Q: The target is a bacterial DUF1048 domain-containing protein: MSDIEEYGFISKLIGPKKRWRAYKARVQQLPENYRTAVEAVERYMMHFVPTDNDNDASRFEDLADLFEQAAADGTPIREIVGENPVEFVEAFVQNYTEGGYVPARARKRLTDDIERAAG

The starting binder is a nanobody, numbered sequentially: EVQLVESGGGLVQPGGSLTLSCAASGSINRFLAMAWYRQAPGKKRELVAGITFTGKTDYMDSVKGRFTISRDNAKNSVYLQMNSLRAEDTAVYYCAAGISTIVSNEEKYKYWGQGTLVTVSS

The two are predicted to dock like this:
Amino acid sequence: MSDIEEYGFISKLIGPKKRWRAYKARVQQLPENYRTAVEAVERYMMHFVPTDNDNDASRFEDLADLFEQAAADGTPIREIVGENPVEFVEAFVQNYTEGGYVPARARKRLTDDIERAAG
Amino acid sequence: EVQLVESGGGLVQPGGSLTLSCAASGSINRFLAMAWYRQAPGKKRELVAGITFTGKTDYMDSVKGRFTISRDNAKNSVYLQMNSLRAEDTAVYYCAAGISTIVSNEEKYKYWGQGTLVTVSS
């Protein structure tokens, strides 16, 4: 959760902070390679501005749902993310967020982290 | 907890058109692929058309040019427009959703609807 979003939650809502903590707990239970991939996607998603507090939380909850099912089924990370991780994440978030600026180094980091996690 | 409900099946004459709809009980944003499968009596279930969450589509050869799959994330729905229907298109059509970007892999579809019958007959 970005500093801006965390600041807003503290002043207004308690439920979204609980949802974030529950999401982080789910991520910690994933096998290491899936957890690494989720964390890489999570870091990239922080560059986008959610359209409201529910979309802020649900994008991460939906991400966890996806990777939990993939880990349970043994679906390889590359089969989830595809050949272009930037395209994957930007398509994933488009229904939760408005556009944002993403620096070239963040795009490269996502690509490198997914390549490492996928093995 | 996600449920998929198909609708729009029915009886149609050869050469006719039909639109199938598949409504999800929750957000379809987390499904990387959604697909229509069909099963005719005495045959194995087969992929008809699939669509990824980025909009990439794939079709079985016999329906290319006649069927169009689309998805509407805002309505949590997937559609199959079927034109130029033939007797061999008669089957129960199933909506499926999964977490793999490989549209053609049936084993990766974890959620299935109950099916809607399409009959193409004079």

All structures and outcomes here are computed predictions, untested by experiment.

Binder Leu32, in CDR1, rests against target Leu66 and Ile80. Does L32D improve predicted recognition?

A: No, it worsens, and the variant has no reliable pose. Burying a charge against these hydrophobic residues is probably costly. Leu32 stays.

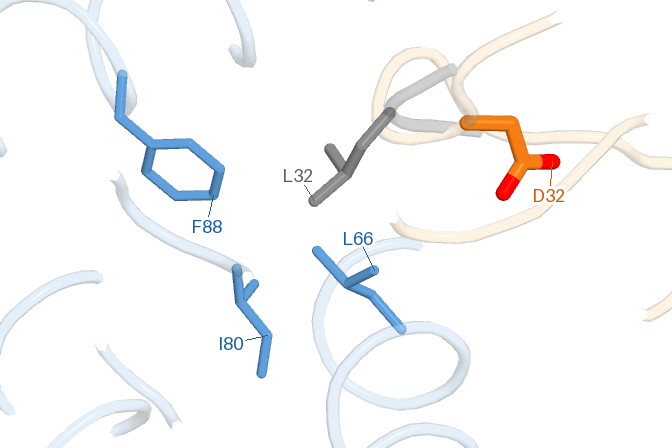
L32D laid onto the earlier pose near target Leu66, Ile80 and Phe88, with the old side chain gray, the new orange and target residues blue. Only one of the repeated predictions is pictured each time, with dashes for its possible hydrogen bonds; a bond that most other predictions lack is treated as absent in the text.

Q: Binder Phe53, in CDR2, meets target Phe88, Ala91 and Phe92. Is the F53W variant a tighter or a looser binder than the running best?

A: Looser, by prediction, and its placement is uncertain. Tryptophan's larger ring may not fit this helical patch. Phe53 stays.

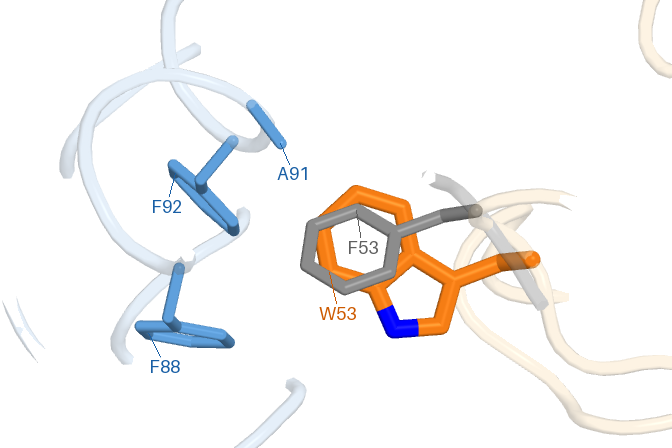
F53W beside target Phe88, Ala91 and Phe92.

Q: Binder Lys110, in CDR3, forms a salt bridge with target Asp73. In which direction does K110D push binding?

A: Downward in the prediction, with no dependable pose. Aspartate would put like charges near each other, so repulsion is plausible. Lys110 is kept.

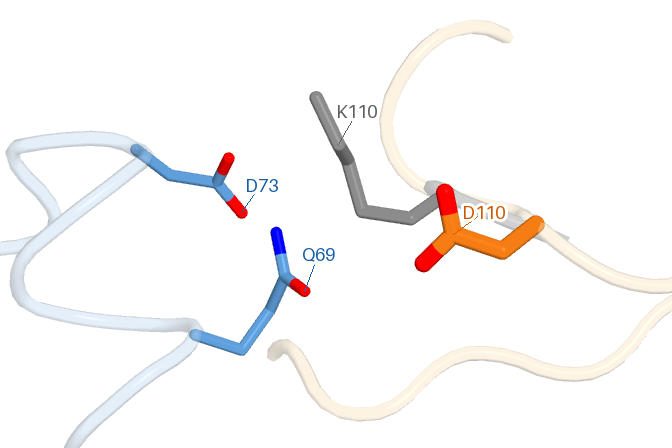
K110D beside target Gln69 and Asp73.

Q: Binder Ile102, in CDR3, lies against target Glu79. How does the I102K variant bind compared with the running best?

A: It is predicted to bind more weakly and cannot be placed reliably. Lysine could in principle pair with glutamate, but apparently that does not make up for isoleucine's nonpolar packing. Ile102 stays.

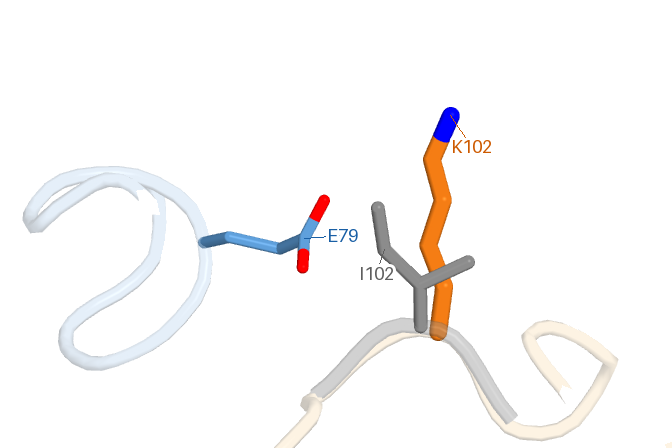
I102K laid onto the earlier pose near target Glu79.

Q: Does I102S, at that same contact with target Glu79, improve recognition?

A: No, predicted recognition worsens, and the pose is uncertain. Serine may be too small and polar to cover the carbon stretch of the glutamate side chain. The running best is unchanged.

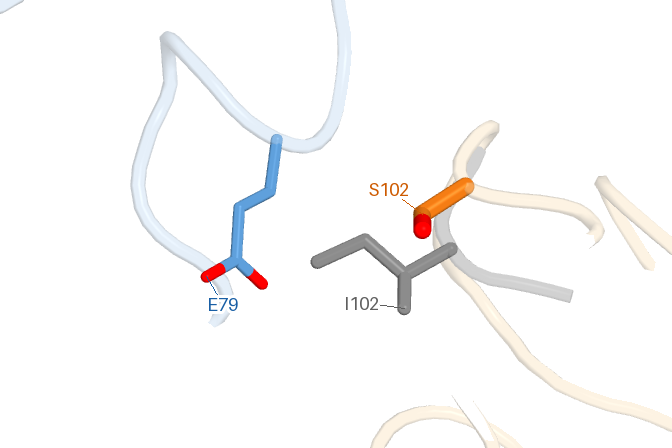
I102S beside target Glu79.

Q: With I102H replacing the isoleucine against target Glu79, is the variant tighter or looser?

A: Looser as modelled, again without a trustworthy pose. Lysine, serine and histidine differ widely in shape but are all more polar than isoleucine, suggesting that hydrophobic character matters here. Ile102 remains.

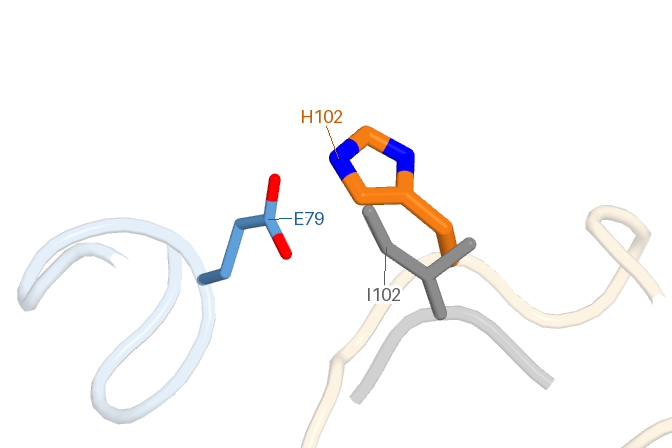
I102H beside target Glu79.

Q: Back at binder Leu32, which touches target Leu66 and Ile80, which way does L32I push binding?

A: Sharply upward, by prediction, giving a new running best. Isoleucine touches the same pair, so the contacts don't explain the gain, though its branching may fit better. Binder Lys110 loses its salt bridge to target Asp73, which suggests that this bridge is dispensable.

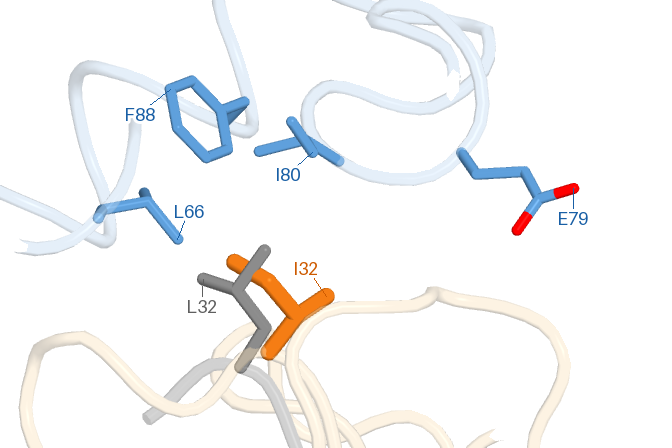
L32I beside target Leu66, Glu79, Ile80 and Phe88.

Q: Binder Ile32 now sits on target Leu66 and Ile80. How does the I32P variant compare with the running best?

A: It is expected to bind more tightly and is carried forward. Proline keeps both contacts while its CDR1 neighbours shift. Binder Ile28 reaches target Gln69, and binder Arg30 settles against target Phe92 and hydrogen-bonds to its backbone. Binder Asn29 loses its hydrogen bonds to target Asn95 and Tyr96, along with its packing against the latter. Proline's ring restricts the backbone, so it may favor a better loop shape while staying nonpolar.

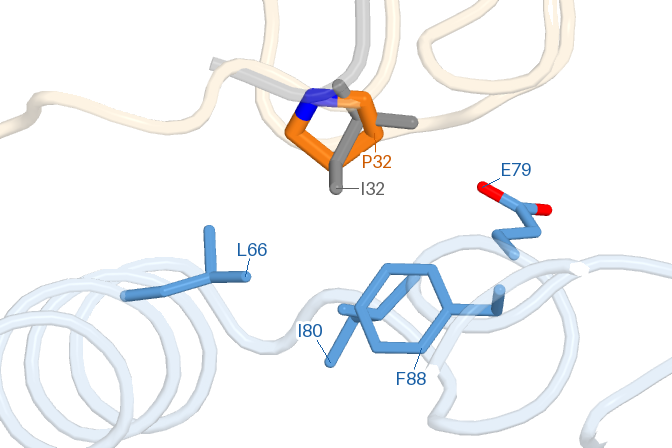
I32P beside target Leu66, Glu79, Ile80 and Phe88.

Q: Binder Lys108, in CDR3, makes a salt bridge with target Glu79. Does K108R improve recognition?

A: No, predicted recognition is about the same. Arginine makes the same bridge, so either positive side chain seems to serve. Lys108 stays.

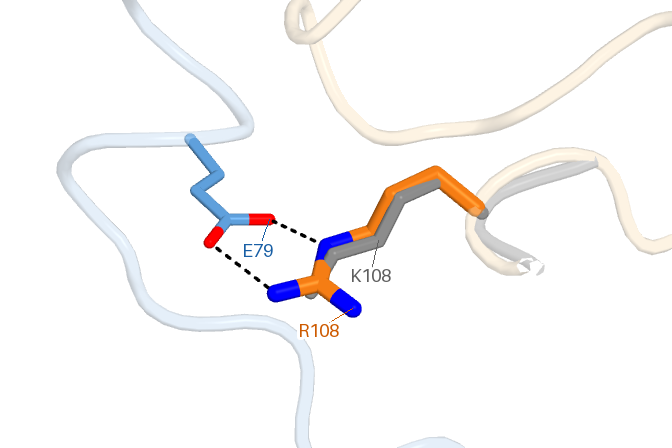
K108R beside target Glu79.

Q: Binder Ser100, in CDR3, nestles against target Glu79 and hydrogen-bonds to it. Is the S100T variant tighter or looser?

A: Far looser in the prediction. Threonine keeps both interactions, so the contacts don't account for the drop. Its extra methyl group may crowd the site or strain the loop beside binder Thr101, which bonds backbone to backbone with target Glu79. Ser100 stays.

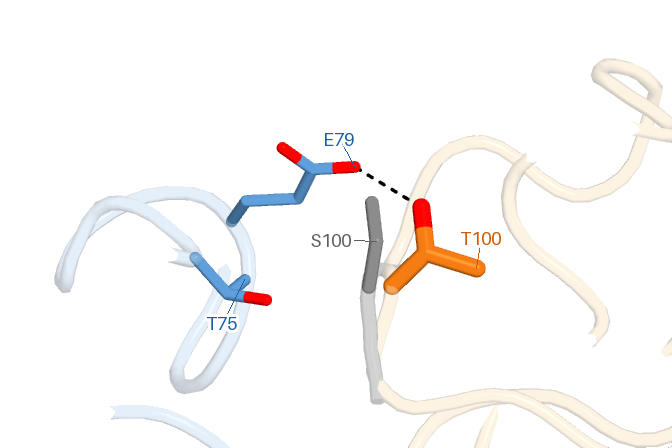
S100T beside target Thr75 and Glu79.

Q: Binder Arg30, in CDR1, lies along target Phe92 and Tyr96, hydrogen-bonding to Tyr96 and to the backbone of Phe92. In which direction does R30S push binding?

A: Predicted binding goes down. Serine still touches target Phe92 but loses both hydrogen bonds and the packing against Tyr96. It probably lacks the reach that lets arginine cover aromatic rings while donating hydrogen bonds. Arg30 is kept.

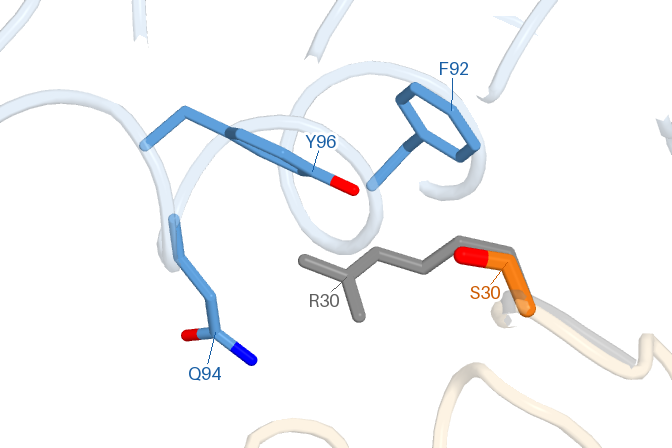
R30S beside target Phe92, Gln94 and Tyr96.

Q: Binder Phe53 still contacts target Phe88, Ala91 and Phe92. How does the F53L variant bind by comparison?

A: More tightly, as computed, and it becomes the running best. Leucine keeps the same partners. Elsewhere, binder Asn29 gains contact with target Asp62, while binder Arg30 loses its hydrogen bond to target Tyr96. Taken with the tryptophan result, this suggests that a smaller hydrophobic side chain fits among the target's rings more easily than a bulky aromatic one.

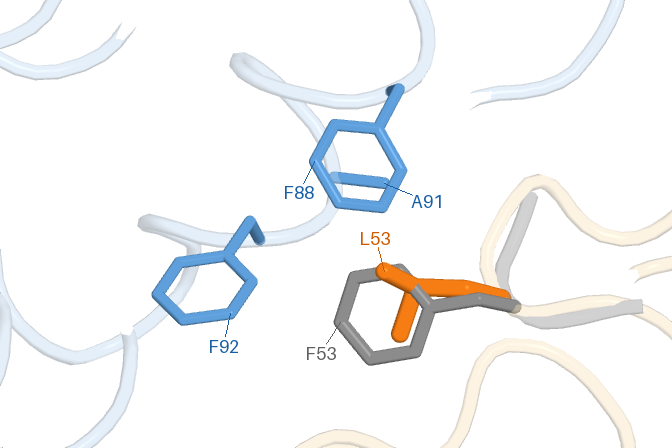
F53L beside target Phe88, Ala91 and Phe92.

Q: Binder Ile99, in CDR3, touches target Leu66, Gln69, Ala70, Asp73 and Thr75. Does I99L improve recognition?

A: Yes, predicted recognition improves, and the replacement is carried forward. Leucine touches only target Leu66, Gln69 and Ala70, while binder Thr101 gains contact with target Gly82. Moving the branch away from the backbone may let CDR3 settle better, even with fewer partners at this position.

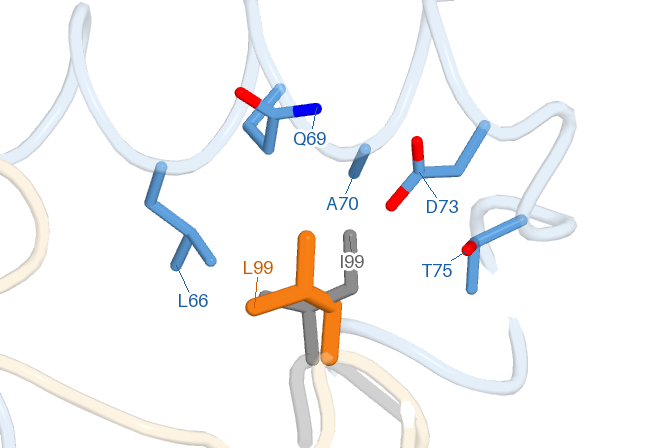
I99L beside target Leu66, Gln69, Ala70, Asp73 and Thr75.

Q: L99R replaces that leucine against target Leu66, Gln69 and Ala70. Is this variant tighter or looser?

A: Looser, by prediction. Arginine meets the same residues, but CDR1 contacts shift. Binder Ser27 hydrogen-bonds to target Tyr96, and binder Ile28 leaves target Asp65. Binder Asn29 trades its packing and hydrogen bond with target Asp62 for contact with Phe92 and a bond to its backbone. A long, charged side chain may suit this largely nonpolar patch poorly and nudge the binder aside. Leu99 stays.

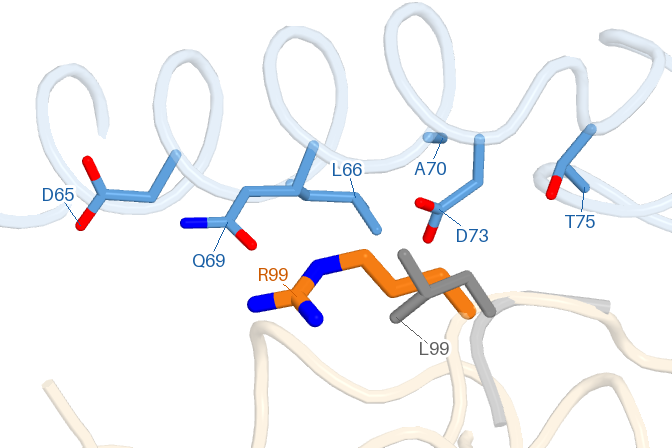
L99R beside target Asp65, Leu66, Gln69, Ala70, Asp73 and Thr75.

Q: Binder Ser27, in CDR1, only grazes target Asp65. Which way does S27T push binding?

A: Predicted binding stays roughly put. Threonine is just as peripheral, which probably explains the indifference, although binder Ser100 loses its packing against target Glu79. Ser27 is kept.

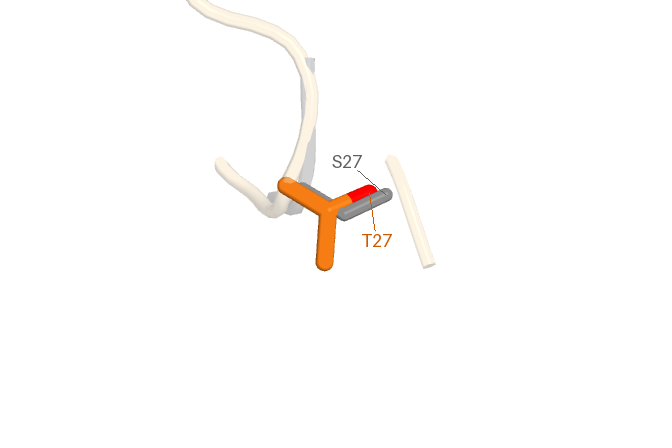
S27T, with no target residue close enough to be drawn.

Q: Which design is best overall?

A: The one carrying L32P/F53L/I99L, which has a confidently modelled interface and is predicted to bind far better than the start: EVQLVESGGGLVQPGGSLTLSCAASGSINRFPAMAWYRQAPGKKRELVAGITLTGKTDYMDSVKGRFTISRDNAKNSVYLQMNSLRAEDTAVYYCAAGLSTIVSNEEKYKYWGQGTLVTVSS

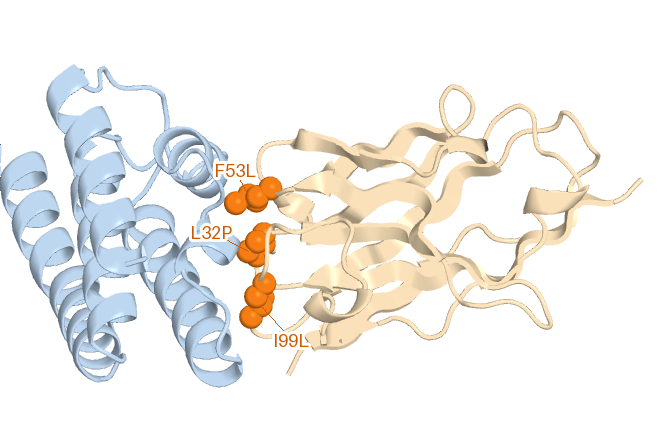
The final complex, with the target pale blue, the binder pale orange and the L32P/F53L/I99L side chains as orange spheres.

Q: What does this target want from a binder?

A: The predictions favor modestly sized nonpolar side chains against its helices: binder Pro32 on target Leu66 and Ile80, binder Leu53 on target Phe88, Ala91 and Phe92, and binder Leu99 on target Leu66, Gln69 and Ala70.

Around target Glu79, they favor a binder with small Ser100, backbone pairing from Thr101 and hydrophobic Ile102, with lysine or arginine about equal at position 108. They also favor the reach of binder Arg30 across target Phe92 and Tyr96.

On the binder, they argue against aspartate at 32 or 110, tryptophan at 53, arginine at 99, serine at 30, polar replacements at 102 and, especially, threonine at 100.